Scientist: The target is a phosphoribosyltransferase domain-containing protein from Alphaproteobacteria, possibly just one domain of it: MRILHSEADVARRVDALAAEIAGAMPKDFLMAPVLTGAFVFAADLLRALHRLGCDPFVDFVQLSSYGGARASSGVVTLLKDFSVPLEGRSVLLIDDVLDTGRSLHFAKNMVLDRGAKEAKIGVLVRKATGHSADIKADFIGFEAKGDDFIVGYGMDDDGRTRGLPYIGVVE

The starting minibinder is: MERFDLRRVADEVERLLGRRDPELAREFAEVLREYARRGKARSGAVEYALYNLLWEAKQGGDEEFYRYVAEQLRRFR

The predicted pose of the binder on its target:
């Protein structure tokens, strides 16, 4: 395993992302982290936003493959829905890794259809996909190669490594 | 005016998507049938799945499937 971004680099980039988000989002926005992989990123981002005087509402959603760990399914399901109304809200979906962005695209459309004023996407890592029709993130922490297997800072390898304080690559 | 019927949707998804991708179609239909069995036909999970299916139809260039899913999403609301 190789360190891609050190703990210090991650902390510095999260502070910078918080400044970008605070400058672009209305002060009453809803930060909507996608469980589970984004939970560390979202927690640190929220605290960084607070240090800048930005205090968004928070509500989680959870996406998962149907059938759990043994599934060969390509179907992603919504295990935990929003617990607050979305009408009139500016929503920022927060995820750990963006490759094709399909699951986030479906979530964004659902959010807008429920009456949100706007829906934006922020991700810790964007992987190169080669798709010109890929979903665009509005806020991007780091870039990575499309074939990198990324772990740490909330991101797992078979349920493990989430607690690594840095972003790593399994070689 | 026809109502949203998740069991019928699962059957039609299996048939229409199955023409292009039978394994994925079976998986989607199983998900939808599970939510129907649990009495969750109007849940956010079903709504999310319909957006996923709409995208699948668009990527496949399948106008019939796209129109079907788009209509079901409209009825869902």
């Amino acid at each position: 395993m190789r360190i891609l971004h050190s703990e210090a680099d991650v902390a510095r980039r999260v502070d910078a992302l918080a400044a970008e988000i605070a400058g672009a989002m209305p002060k009453d926005f809803l930060m909507a982290p996608v469980l589970t992989g984004a939970f560390v990123f979202a927690a640190d981002l929220l605290r960084a936003l607070h240090r800048l005087g930005c205090d968004p509402f928070v509500d989680f959603v959870q996406l998962s493959s149907y059938g759990g760990a043994r599934a060969s399914s390509g179907v992603v399901t919504l295990l935990k829905d929003f617990s607050v109304p979305l009408e009139g809200r500016s929503v920022l979906l927060i995820d750990d890794v963006l490759d094709t962005g399909r699951s986030l695209h479906f979530a964004k459309n659902m959010v807008l259809d429920r009456g949100a004023k706007e829906a934006k996407i922020g991700v810790l890592v964007r992987k190169a996909t080669g798709h010109s029709a890929d979903i665009k993130a509005d806020f991007i922490g780091f870039e990575a190669k499309g074939d990198d297997f990324i772990v740490g800072y909330g991101m797992d390898d078979d349920g493990r490594t989430r607690g690594l304080p840095y972003i790593g690559v399994v070689e | 005016m026809e109502r949203f019927d998740l069991r019928r949707v699962a059957d039609e998804v299996e048939r229409l998507l199955g023409r292009r991708d039978p394994e994925l179609a079976r998986e989607f239909a199983e998900v939808l049938r599970e939510y129907a069995r649990r009495g969750k036909a109007r849940s956010g999970a079903v709504e999310y799945a319909l957006y996923n299916l709409l995208w699948e139809a668009k990527q496949g260039g399948d106008e019939e499937f796209y129109r079907y899913v788009a209509e079901q999403l409209r009825r869902f609301r």

Colleague: All structures and binding effects here are computed rather than measured, so they may be mistaken.

Scientist: What does G44S do in the binder's third helix?

Colleague: It is predicted to bind far worse. The glycine only grazes the target's L78, D81, M110 and R114, and with serine the binder has no reliable placement. Those faint contacts don't explain such a drop.

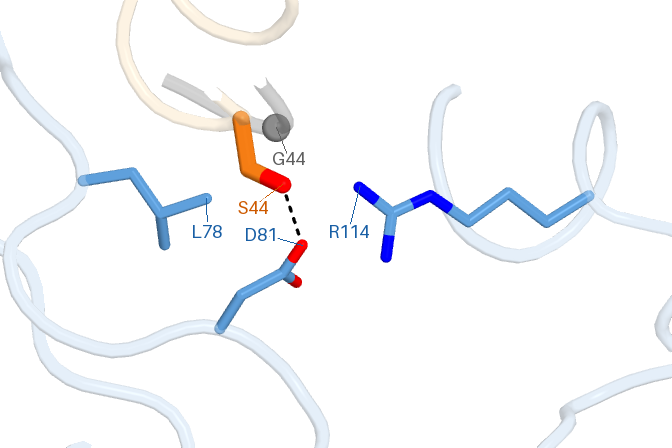
G44S near target L78, D81 and R114, with the old side chain in gray, the new one in orange and target residues in blue. Dashes in these pictures mark polar contacts in a single prediction; only those that persist from model to model count as bonds in the text.

Scientist: What about E27L, A45E, E47D and N52S together?

Colleague: Predicted binding is much worse, and no dependable complex emerges. In the starting design, E27 hydrogen-bonds to target S73, A45 rests against target L78, E47 forms a salt bridge with target R114, and N52 meets target F106. A charge beside L78 could be costly, but no single mutation can be blamed.

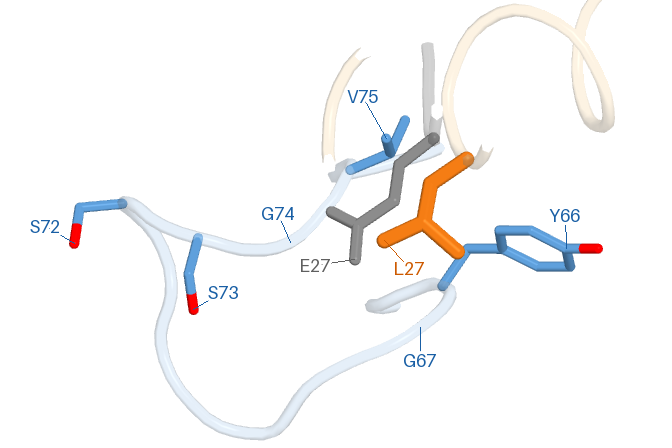
E27L with target Y66, G67 and S72 through V75.

Scientist: And R77M, at the binder's C-terminus?

Colleague: That variant is expected to bind far worse, with its position on the target uncertain. Arginine forms a salt bridge with D113 on a target helix. Methionine is long but uncharged, so the missing ion pair may be responsible.

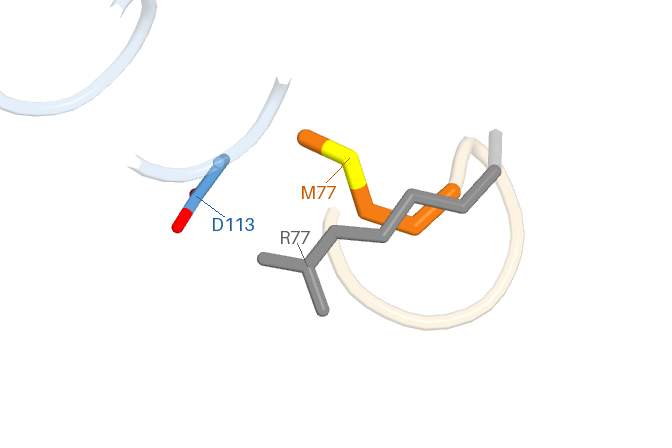
R77M beside target D113.

Scientist: How does L24R fare in the second helix?

Colleague: Far worse binding is predicted, without a trustworthy docking arrangement. Leucine lies against G74 in a target loop. Glycine leaves the backbone accessible, and a compact nonpolar side chain may cover it better than a long, charged one.

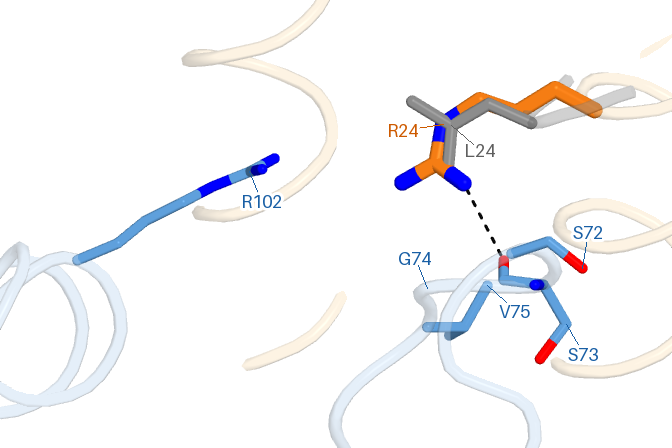
L24R with target S72 through V75 and R102.

Scientist: What happens with R77L?

Colleague: It is predicted to bind worse. Leucine gives up the salt bridge to target D113, and the binder shifts. Its N52 gains contacts with target V75, V76 and R102, while its Y48 leaves target L63 and L78 and its E30 leaves target Y66. As with methionine, the charge seems to matter for holding the starting design in place.

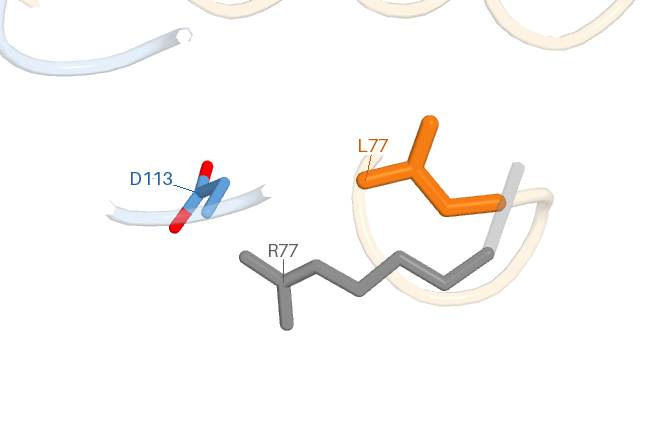
R77L beside target D113.

Scientist: And F28L in the second helix?

Colleague: The prediction is much worse binding, with no well-defined complex. Phenylalanine sits against V75 on a target strand. Leucine is also hydrophobic, so the ring's size or flat shape probably matters.

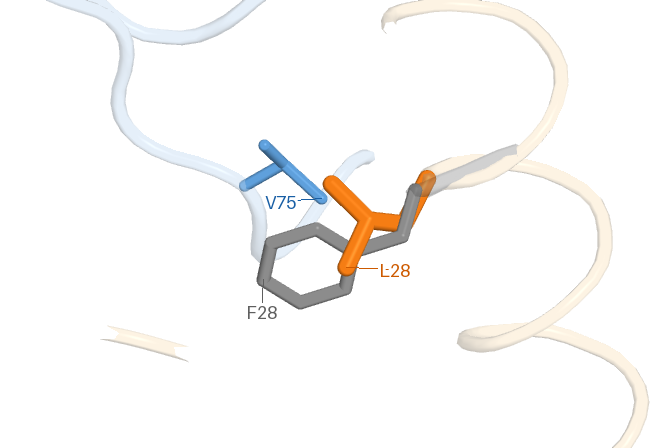
F28L near target V75, with the variant superimposed on the earlier design's pose.

Scientist: What about combining E23V, E27L, F28K and E47D?

Colleague: Together they are predicted to bind far worse, and the placement is unreliable. E23 has no lasting target contact to lose, but the others alter the partners of target S73, V75 and R114. Removing the F28 ring is a plausible cause, given F28L, though this variant doesn't isolate it.

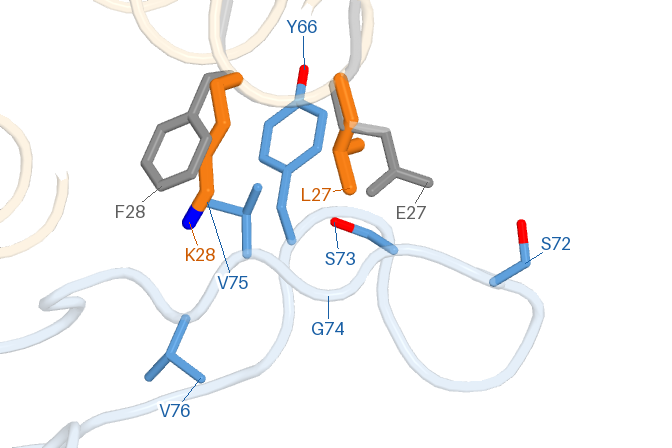
E27L and F28K with target Y66 and S72 through V76, with the variant superimposed on the earlier design's pose.

Scientist: What does Y48F do in the third helix?

Colleague: It is predicted to bind better and becomes the incumbent. Tyrosine nestles among target L63, V76, T77, L78, F106 and A107, and hydrogen-bonds to the backbone of target S103. Phenylalanine loses S103, keeps the rest and reaches target M110. The binder's N52 also gains hydrogen bonds to the backbone of target G74 and V76, and its E27 meets target Y66. In this largely nonpolar pocket, burying a hydroxyl may cost more than its hydrogen bond repays.

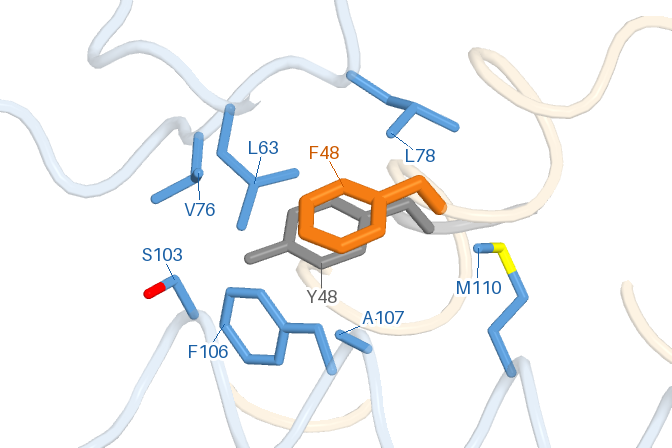
Y48F among target L63, V76, L78, S103, F106, A107 and M110.

Scientist: On that incumbent, what about L24N?

Colleague: Modelled binding is far worse. Leucine's close contact with target G74 gives way to asparagine merely brushing target S73, G74 and V75. Together with L24R, that suggests this position needs a nonpolar side chain.

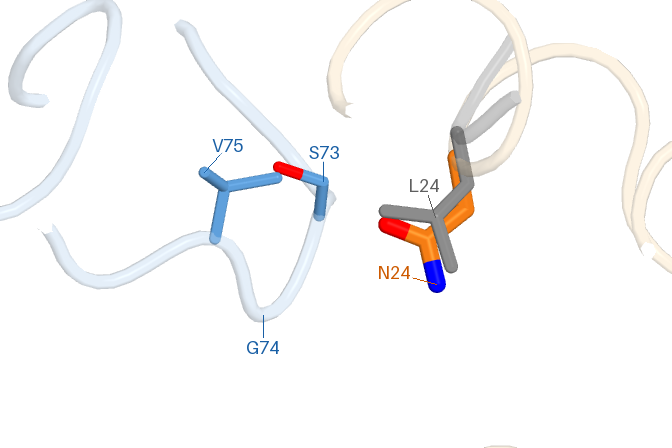
L24N with target S73, G74 and V75.

Scientist: How do K40L, G44S, E47A and N52Q work out together?

Colleague: This variant is predicted to bind better, so all four carry forward. S44 now hydrogen-bonds to D81 in a target loop. Q52 loses the bond to target G74, but keeps the V76 backbone bond and F106 contact while also leaning on V76. A47 drops the salt bridge to target R114 and the M110 contact, but removes a negative charge near target D113. Position 40, in a binder loop, stays clear of the target. The binder's F48 loses target A107, and its Y51 loses target F106 and N109. The credit can't be divided here, but G44S evidently depends on its surroundings.

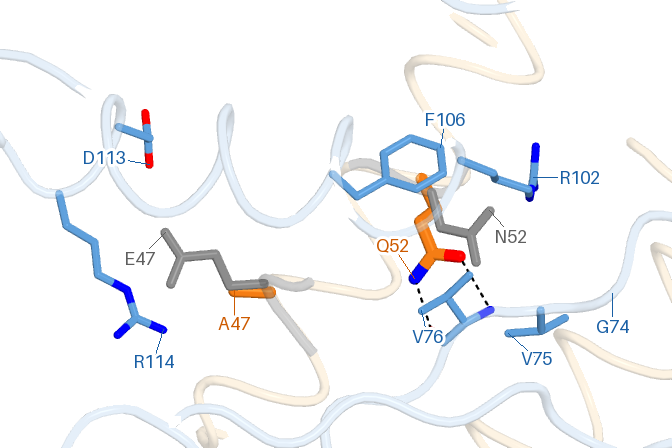
N52Q and E47A with target G74, V75, V76, R102, F106, D113 and R114.

Scientist: And E23L in the second helix?

Colleague: Predicted binding is about the same, so the incumbent stays. Glutamate makes no consistent target contact, and leucine only skims target S72, probably burying too little surface to matter.

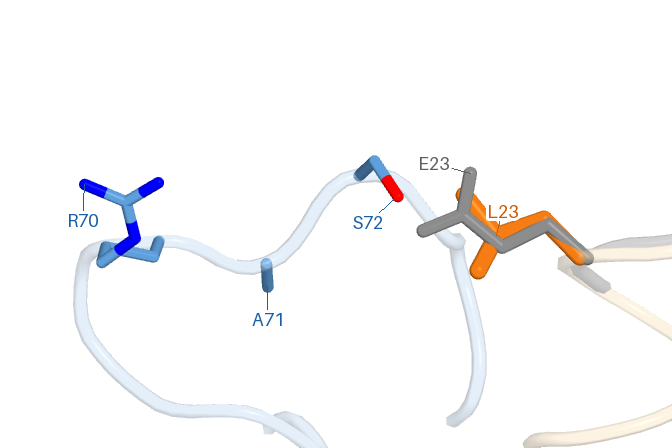
E23L near target R70, A71 and S72.

Scientist: What about E56D in the third helix?

Colleague: No real change in binding is predicted, and E56 is kept. Glutamate forms a salt bridge with target R102, which the shorter aspartate loses. That pair seems to contribute little, perhaps because water competes for both charges.

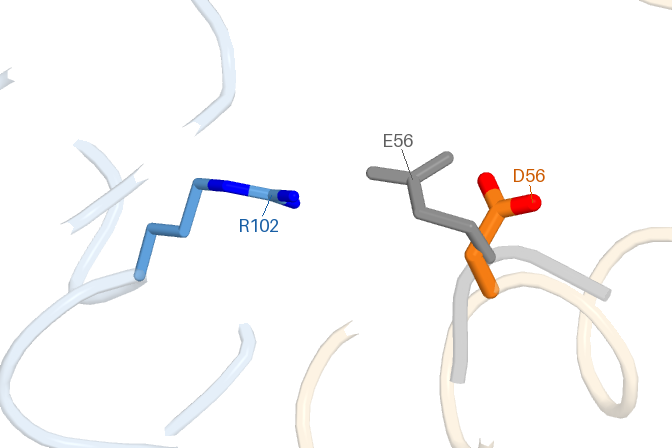
E56D beside target R102.

Scientist: What does F48M do?

Colleague: It is expected to bind far worse. Methionine keeps target L63, V76, F106 and M110 and picks up A107, but loses T77 and L78 on the strand. The binder's E23 and E27 gain salt bridges to target R70, and its S44 bonds to target R114, without making up the difference. A broad, rigid ring seems to fill this pocket better than a flexible chain.

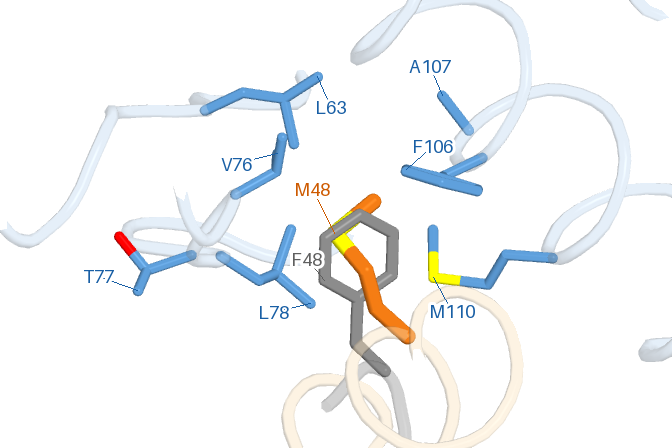
F48M among target L63, V76, T77, L78, F106, A107 and M110.

Scientist: And its neighbor, A49L?

Colleague: Better binding is predicted, making this the incumbent. Alanine has no persistent target contact, while leucine lightly touches target V75 and V76, and the binder's V31 loses target T77. Leucine might fill space beside the strand or steady the binder's helices, but the contacts alone don't explain the gain.

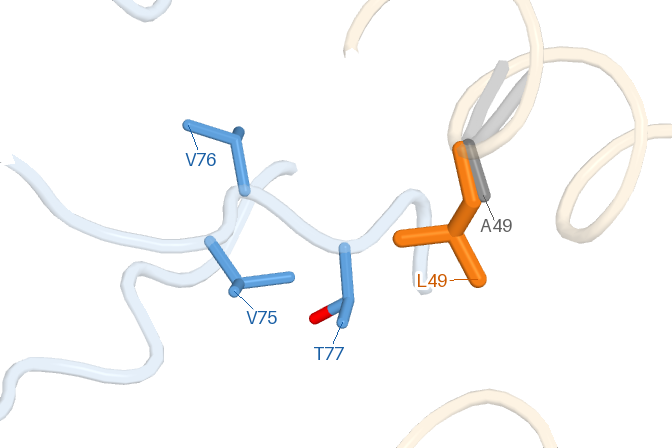
A49L near target V75, V76 and T77.

Scientist: What happens with Q52N, back to the starting residue?

Colleague: Predicted binding becomes far worse. Asparagine keeps the hydrogen bond to the target's V76 backbone and the contact with F106, but no longer nestles against V76. The binder's W55 gains contact with target R102. Glutamine's extra methylene probably lets it bond and fit snugly at once.

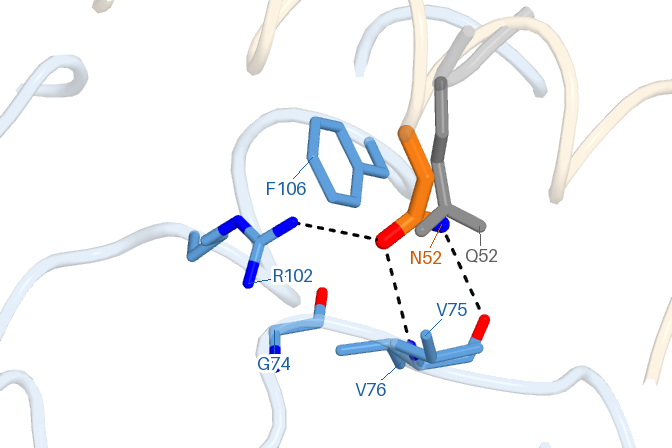
Q52N with target G74, V75, V76, R102 and F106.

Scientist: And the reversion S44G?

Colleague: That is predicted to bind worse. The hydrogen bond to target D81 disappears, leaving glancing contacts with target L78, D81 and R114, although the binder's R77 regains its salt bridge to target D113 and its W55 meets target R102. Serine therefore helps in this background, plausibly through D81, despite its poor showing in the starting design.

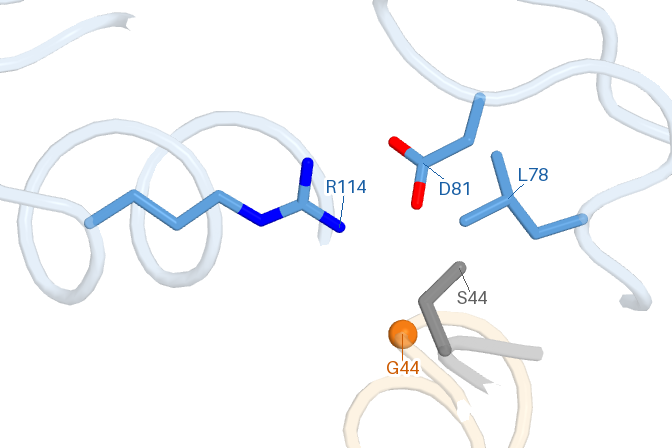
S44G near target L78, D81 and R114.

Scientist: How about E23R?

Colleague: Binding is predicted to be essentially unchanged, so E23 stays. Glutamate grazes target R70, and arginine grazes target S72 instead. With leucine and a charge reversal both neutral, this position looks peripheral.

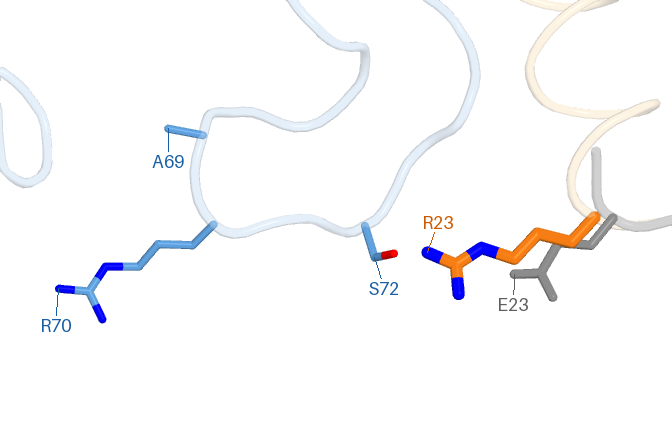
E23R near target A69, R70 and S72.

Scientist: And E27A?

Colleague: It makes little difference to predicted binding, and the incumbent stands. Both glutamate and alanine touch target Y66, which suggests that the part nearest the backbone suffices and the carboxylate is dispensable here.

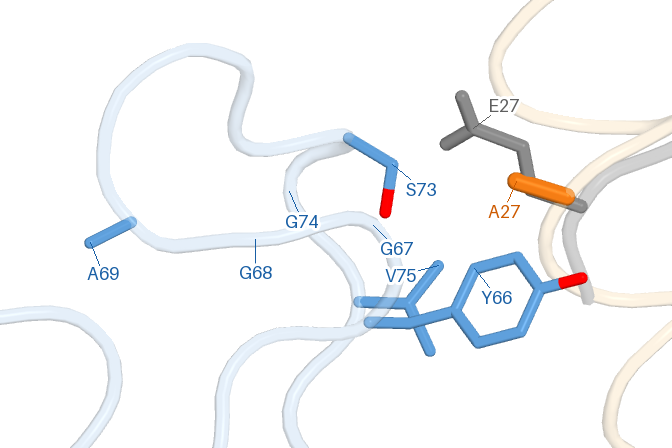
E27A with target Y66 through A69 and S73 through V75.

Scientist: Which design is best overall?

Colleague: The one carrying K40L, G44S, E47A, Y48F, A49L and N52Q. It is predicted to bind far better than the start, with a confidently modelled interface: MERFDLRRVADEVERLLGRRDPELAREFAEVLREYARRGLARSSAVAFLLYQLLWEAKQGGDEEFYRYVAEQLRRFR

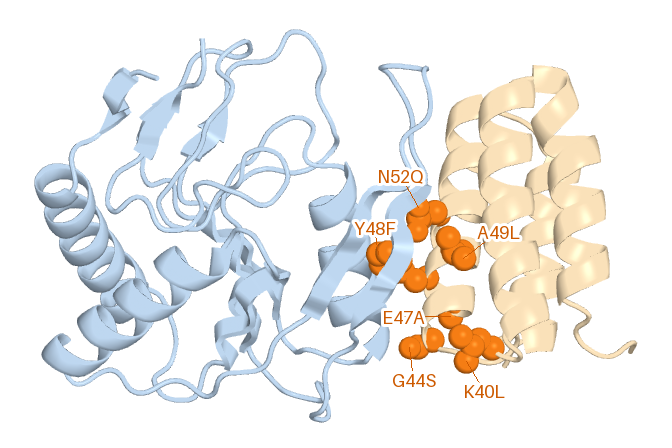
The final complex, with the target in pale blue, the binder in pale orange and side chains that differ from the start as orange spheres.

Scientist: What does this target want from a binder?

Colleague: The predictions favor phenylalanine at binder position 48, filling the pocket between the target's strands and helix, lined by L63, V76, T77, L78, F106 and M110. They favor glutamine at 52 against target V76 and F106, and leucine at 49. Serine at 44, bonding to target D81, is favored in the final background, though not in the starting one.

On the binder's second helix, they favor keeping L24 against the target's S73 and G74, and F28 against target V75. The binder's V31 also touches target Y66, and its W55 meets target H105 and F106, though neither is varied. Positions 23, 27 and 56 tolerate the single mutations tried.

The predictions argue against polar or charged residues at 24, a smaller side chain at 28, tyrosine or methionine at 48, and shortening 52. Neutral replacements for R77 hurt the starting design, although the final one lacks its salt bridge. Overall, they favor close nonpolar fit and a few well-placed hydrogen bonds over additional ion pairs.